The target was a protein kinase domain-containing protein from Cyclophyllidea, an order of tapeworms, and the sequence may cover just one domain.

Target sequence: MAAKVVPYYSSDEKEAVMNEVEIMCRLRHPRLIQLYDVFVQPDRITLIMELITGGELFERVIDDNFELDEATCEKFMRQILQGVEYIHSQHIVHLDLKPENILCLSRTGFKIKIIDFGLAREVTGGDLRVMFGTPEFVAPEVISFEPVTYATDMWSIGVVCYVL

The binder was a three-helix minibinder of 65 residues.

Starting sequence: SSYRERAAVFRVRYLIAERLPGQRATERQLRELGRIYMYIFRNARSSEDFFREFDRALRRVLGRN

The predicted pose of the binder on its target:
């Protein structure tokens, strides 16, 4: 298990962490990092999470001399899509899909997990608007401050696929 | 080049295609605009602010073509 200790100084900071906790509690899938327990303290929140030891997916494939073939890329992309399909089935959009948020479960295997639900939101009514995210990976509707949807995550996945 | 740089260049190509259809840009220009895009995105106060500043950058960098 791993512990993530998040100190907070303001009620706004506490609410942001609790939003992440609330969403993670609803999500249980082989392609997503598992939250096991949460301890709320006067000045910090501690998240007990699944330990993932394989590092970022793209660190494994960053060496252009490493032979990342099409079949291996397909394995990675299929798993990412499986995880995102589950997230969307729970009426949640991740909103920060990028290489840093895709980890390998182990150093030698091909299993991956999606992490970091700090920007995730529940989709209700179809009028969710945000102006945040990672500049290189955000969908056009985020920049234009137009409603985000499940397609917003799909744009980010497309950029991940492109850079892979 | 890093995957982050490639992603930023991809974003800039998309923005150029949307805002200046048919406009050509060299790889050097695209990389420069990528860095400017990153800065403007992080500092913009609104969508309008972002596009105003980015359009200004497009005219400055691409006007040398």
């Amino acid at each position: 298990m791993a512990a993530k200790v998040v100190p907070y100084y303001s009620s706004d900071e506490k609410e942001a962490v609790m939003n992440e906790v609330e969403i993670m509690c609803r999500l249980r899938h082989p392609r997503l990092i598992q939250l096991y327990d949460v301890f709320v303290q006067p000045d910090r929140i501690t998240l007990i999470m699944e330990l993932i030891t394989g590092g970022e997916l793209f660190e494994r494939v960053i060496d252009d001399n490493f032979e990342l073939d099409e079949a291996t890329c397909e394995k990675f992309m299929r798993q990412i899509l499986q995880g995102v399909e589950y997230i969307h089935s729970q009426h949640i959009v991740h909103l920060d899909l990028k290489p840093e948020n895709i980890l390998c479960l182990s150093r030698t295997g091909f299993k991956i997990k999606i992490i970091d639900f700090g920007l995730a939101r529940e989709v209700t009514g179809g009028d969710l608007r945000v102006m945040f995210g990672t500049p290189e990976f955000v969908a056009p509707e985020v920049i234009s401050f137009e409603p985000v949807t499940y397609a917003t995550d799909m744009w980010s996945i497309g950029v991940v696929c492109y850079v892979l | 080049s890093s995957y982050r740089e490639r992603a930023a260049v991809f974003r800039v190509r998309y923005l150029i295609a949307e805002r200046l259809p048919g406009q050509r840009a060299t790889e050097r220009q695209l990389r420069e605009l990528g860095r400017i895009y990153m800065y403007i995105f992080r500092n913009a106060r609104s969508s309008e602010d972002f596009f105003r500043e980015f359009d200004r950058a497009l005219r400055r960098v691409l006007g040398r073509n």

The site combined target loops, including the stretch from Met131 to Val138, with helical residues such as Ile143, Trp155 and Val159. All structures and binding effects here came from computation, not experiment. Each trial mutated the best design so far, called the template.

## Trial 1: A8E and Y37I

Together, A8E and Y37I were predicted to weaken binding greatly. In helix 1, Ala8 had grazed the target's Glu136, which a glutamate might repel. In helix 2, Tyr37 had packed against the target's Pro135 and Ile143 and hydrogen-bonded to the Pro135 backbone. The mutant could not be placed reliably, and neither mutation could be singled out.

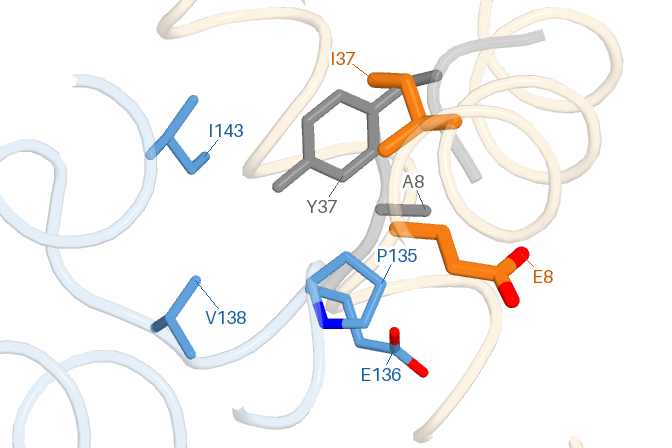
Y37I and A8E near target Pro135, Glu136 and Ile143, with old side chains gray, new ones orange and target residues blue. Throughout, dashed lines are the polar contacts of just the one model drawn; the discussion ignores those that don't recur across predictions.

## Trial 2: F51W

F51W came out behind in the prediction. Phe51, in helix 3, had rested on the target's Ile143. The larger tryptophan may have fitted awkwardly, but the modelled complex was too uncertain to tell.

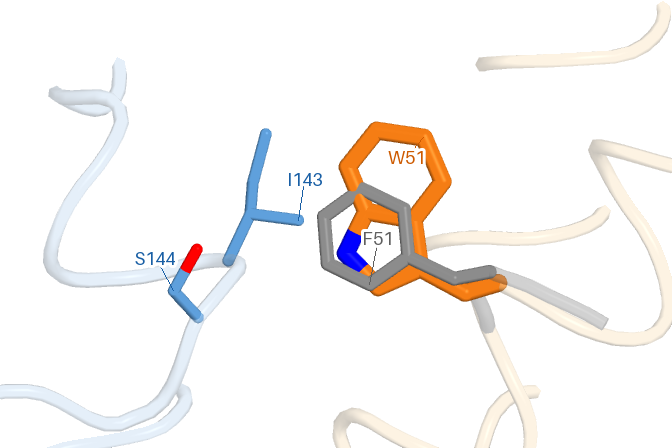
F51W beside target Ile143 and Ser144.

## Trial 3: F41L

F41L brought a large predicted loss. From helix 2, Phe41 had covered the target's Pro135, Val138 and Ile143. No dependable binding arrangement emerged with leucine, which may have been too small to span this hydrophobic patch.

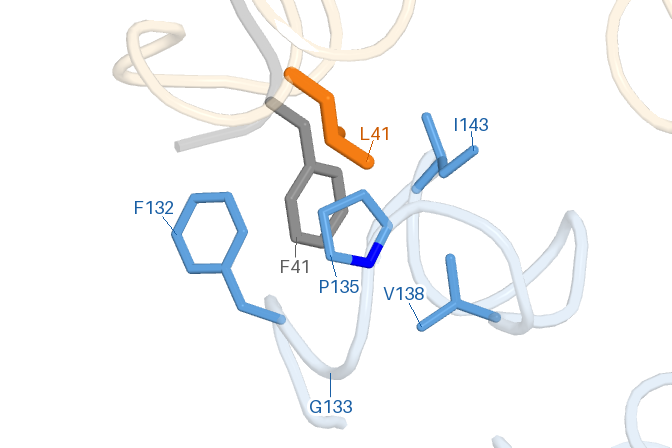
F41L among target Pro135, Val138 and Ile143.

## Trial 4: G34A

G34A was predicted to strengthen binding and entered the template. Neither residue at this helix 2 position touched the target consistently, so contacts did not explain the gain. Alanine favors helices more than glycine does and may have steadied the binder's fold.

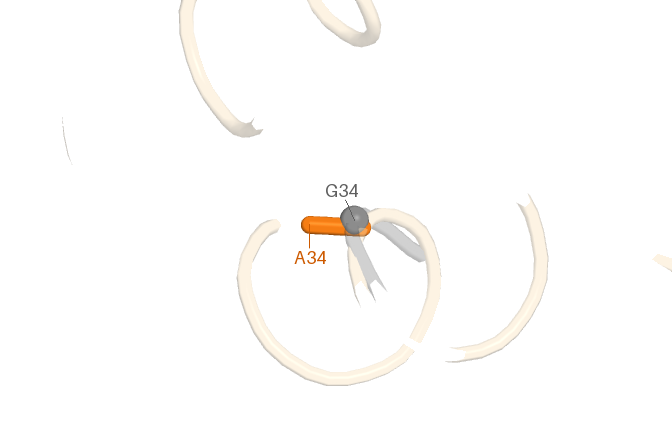
G34A, with no target residue near enough to draw.

## Trial 5: F51W

On the Ala34 template, F51W underperformed in silico. Phe51 had touched the target's Ile143 and Ser144, whereas tryptophan kept only Ile143. The extra bulk apparently bought no extra packing.

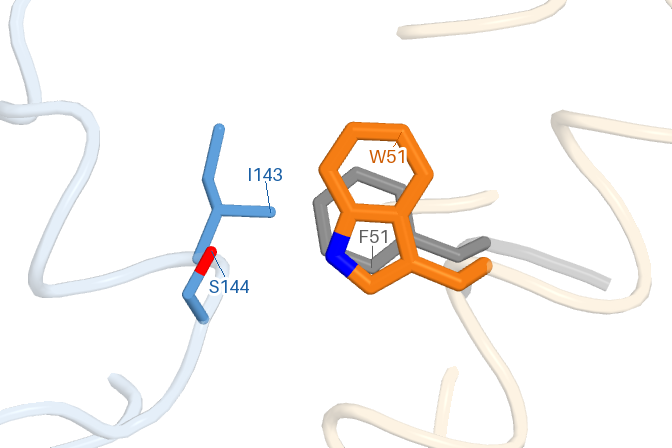
F51W next to target Ile143 and Ser144.

## Trial 6: S46Y

S46Y made a poorer predicted binder. Ser46, in the loop before helix 3, had brushed the target's Met131, while tyrosine found no lasting contact. Serines often cap the start of a helix, so the cost may have arisen within the binder.

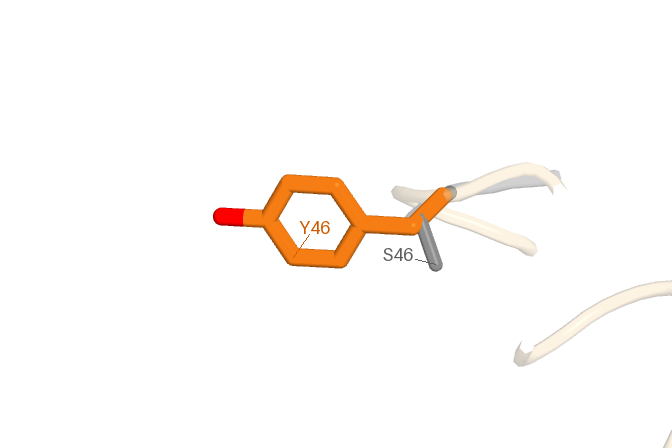
S46Y, with no target residue within drawing range.

## Trial 7: A7M

A7M fell far behind in the prediction. Ala7, in helix 1, had nestled against the target's Glu136 and Phe137. Methionine left the binder's placement uncertain, plausibly because its long side chain had no room there.

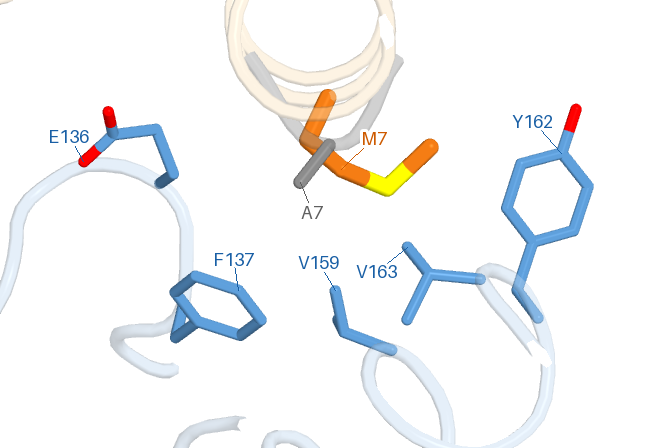
A7M facing target Glu136, Phe137 and Val159.

## Trial 8: R11Y

R11Y delivered a predicted gain and was carried forward. Arg11, in helix 1, had hydrogen-bonded to the backbone of the target's Val138 and leaned on Ile143. Tyrosine gave up that bond but packed against Pro140, Ile143 and Trp155, nonpolar partners suited to a ring. The binder's Arg4 also gained a salt bridge to the target's Glu136.

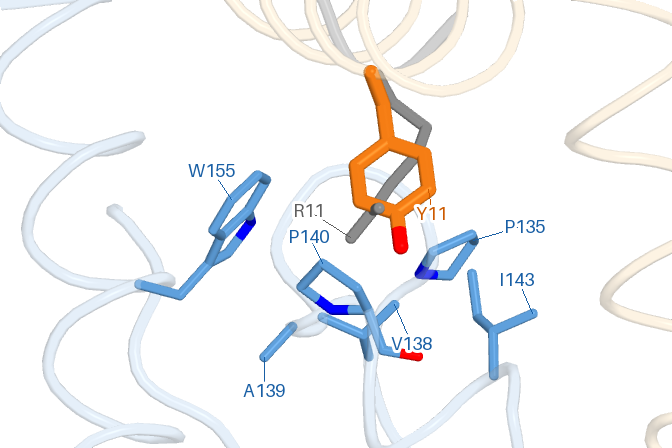
R11Y among target Val138, Pro140, Ile143 and Trp155.

## Trial 9: F51W

With Tyr11 in place, F51W was predicted to weaken binding. As in trial 5, tryptophan held on to the target's Ile143 but lost phenylalanine's contact with Ser144.

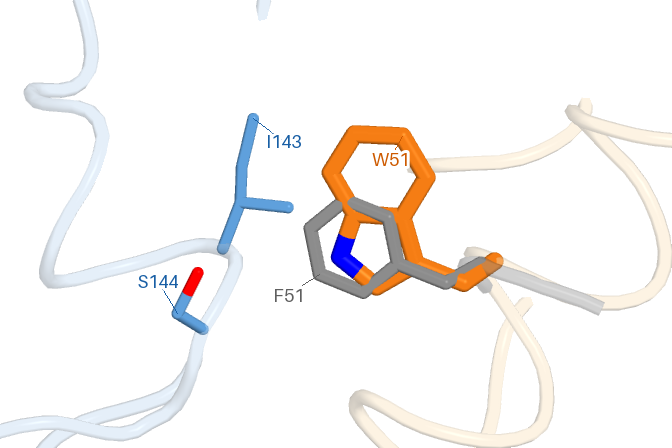
F51W alongside target Ile143 and Ser144.

## Trial 10: Y11Q and F51W

Y11Q with F51W came out far ahead in the prediction, and both joined the template. Gln11 traded tyrosine's packing for hydrogen bonds to the target's Trp155 and the backbones of Pro135 and Val138, while lying against Glu136. Trp51 again touched only Ile143.

Elsewhere, the binder's Phe10, Leu15 and Phe41 gained contacts with the target's Trp155, Ile143 and Met131, respectively, and Arg4 lost its bridge to Glu136. Only Y11Q separated this design from trial 9, which pointed to glutamine as the source of the gain. Its amide can both donate and accept hydrogen bonds, and probably satisfied polar groups that tyrosine could not.

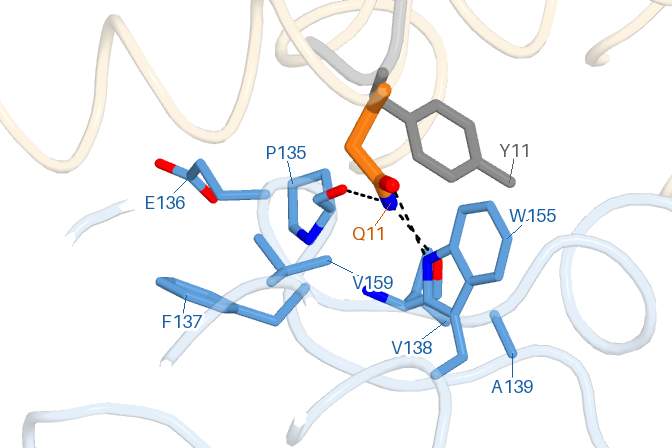
Y11Q among target Pro135, Glu136, Val138 and Trp155.

## Trial 11: A7V

A7V caused a large predicted loss. Valine kept alanine's contact with the target's Glu136 but exchanged Phe137 for Val159. The binder's Tyr3 lost the target's Pro99 and Phe137, and Arg6 lost its hydrogen bond to the Val163 backbone. New bonds from the binder's Arg4 and Gln11 to Glu136 did not compensate. As with methionine, added bulk seemed to unseat helix 1.

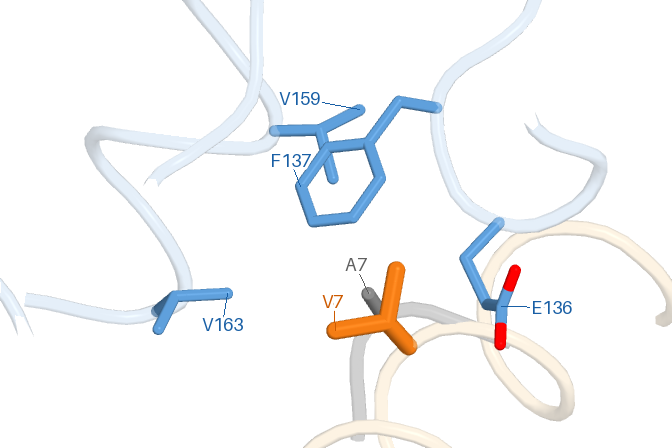
A7V near target Glu136, Phe137 and Val159.

## Trial 12: F50L

F50L underperformed the template in silico. In helix 3, leucine retained phenylalanine's contact with the target's Ile143 and added Met131, but the binder's Phe41 lost Ile143. The ring at position 50 may have helped hold that neighbor in place.

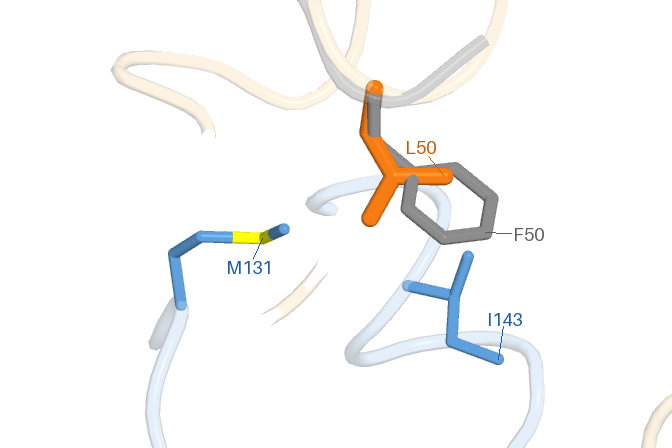
F50L beside target Met131 and Ile143.

## Trial 13: F10W and L15M

F10W and L15M, both in helix 1, together gave a poorer predicted binder. Trp10 kept the target's Val159 and Tyr162 but lost Trp155, and Met15 only skimmed Ile143, where leucine had packed. Either change could have loosened the fit.

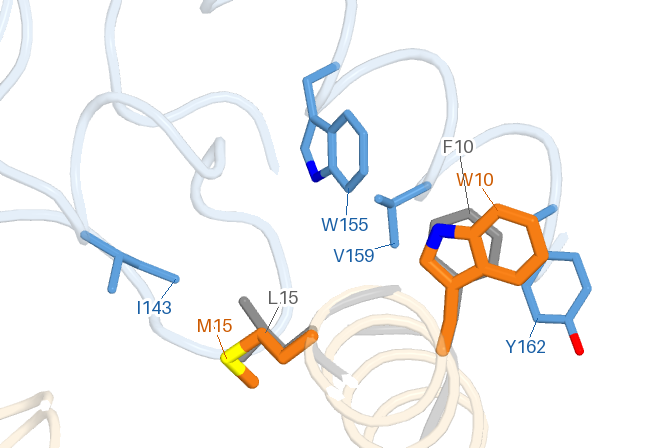
F10W and L15M near target Ile143, Trp155, Val159 and Tyr162.

## Trial 14: R6V and M38N

R6V with M38N left predicted binding about level, so the template stood. In helix 1, Val6 lost arginine's hydrogen bond to the target's Val163 backbone but still packed there and added Tyr162. In helix 2, Asn38 kept methionine's contacts with the target's Pro135 and Glu136 and hydrogen-bonded to the latter. The changes may have been individually neutral or may have offset each other.

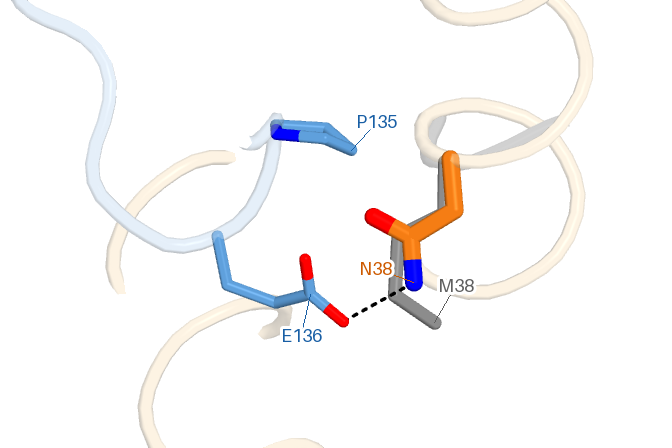
M38N beside target Pro135 and Glu136.

## Trial 15: S47P

S47P was predicted to weaken binding. Ser47, in helix 3, had hydrogen-bonded to the backbone of the target's Ile143 and touched Ser144. Proline, which cannot donate a hydrogen bond, met Met131 and Phe145 instead, and the binder's Phe41 lost the target's Phe132. The new nonpolar contacts seemed a poor substitute for the polar anchor.

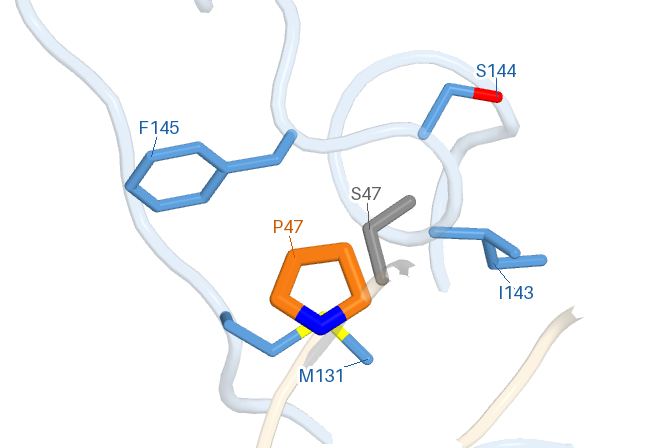
S47P among target Met131, Ile143, Ser144 and Phe145.

## Trial 16: Y37F

Y37F made little difference to predicted binding and was not kept. Phenylalanine preserved the packing on the target's Pro135 and Ile143 without tyrosine's backbone hydrogen bond, suggesting that the hydroxyl was dispensable.

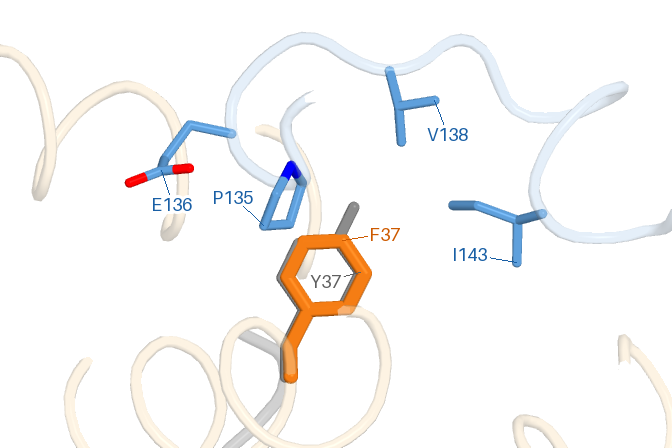
Y37F next to target Pro135 and Ile143.

## Trial 17: F10L

F10L roughly tied with the template in silico and was not adopted. Leucine covered the target's Val159 and Tyr162 but missed Trp155. Losing that same contact was therefore unlikely to explain trial 13 by itself.

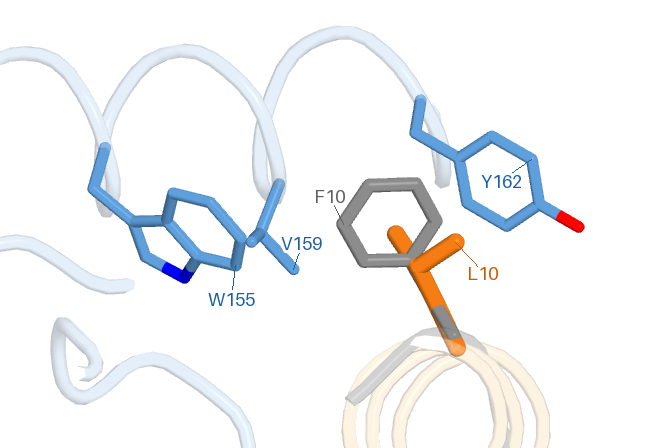
F10L near target Trp155, Val159 and Tyr162.

## Trial 18: M38R

With M38R, predicted binding was essentially unchanged, and methionine stayed. Arginine kept the contacts with the target's Pro135 and Glu136 and added a salt bridge to Glu136. The binder's Arg42 already paired with that glutamate, perhaps leaving little to gain.

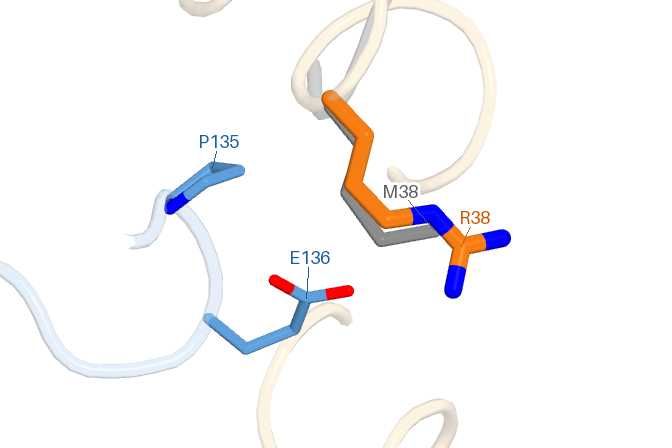
M38R against target Pro135 and Glu136.

## What the target wants

The best design came from trial 10 and differed from the start by R11Q, G34A and F51W. It was a far better predicted binder, with a confidently modelled interface.

Final sequence: SSYRERAAVFQVRYLIAERLPGQRATERQLRELARIYMYIFRNARSSEDFWREFDRALRRVLGRN

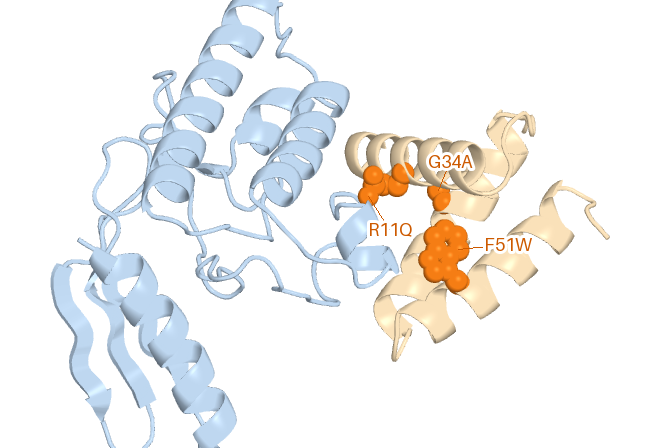
The final complex, with the target pale blue, the binder pale orange and side chains that differ from the start as orange spheres.

On binder helix 1, the predictions favored a small alanine at position 7 and glutamine at 11, bonded to the target's Trp155 and loop backbone. Position 10 accepted phenylalanine or leucine against the target's Val159 and Tyr162. The binder's Tyr3, Arg4 and Tyr14 also contributed contacts but were never varied.

On helices 2 and 3, the predictions favored phenylalanines at 41 and 50 and tyrosine or phenylalanine at 37, clustered around the target's Ile143 and Pro135. They also preferred alanine to glycine at 34 and a hydrogen-bonding serine to proline at 47. Position 38 was tolerant, and Trp51 was carried along without showing any benefit of its own.

The predictions argued most strongly against enlarging binder position 7 or shrinking Phe41, and also against tyrosine at 46. Extra polar bonds to the target's Glu136 were no guarantee of stronger predicted binding.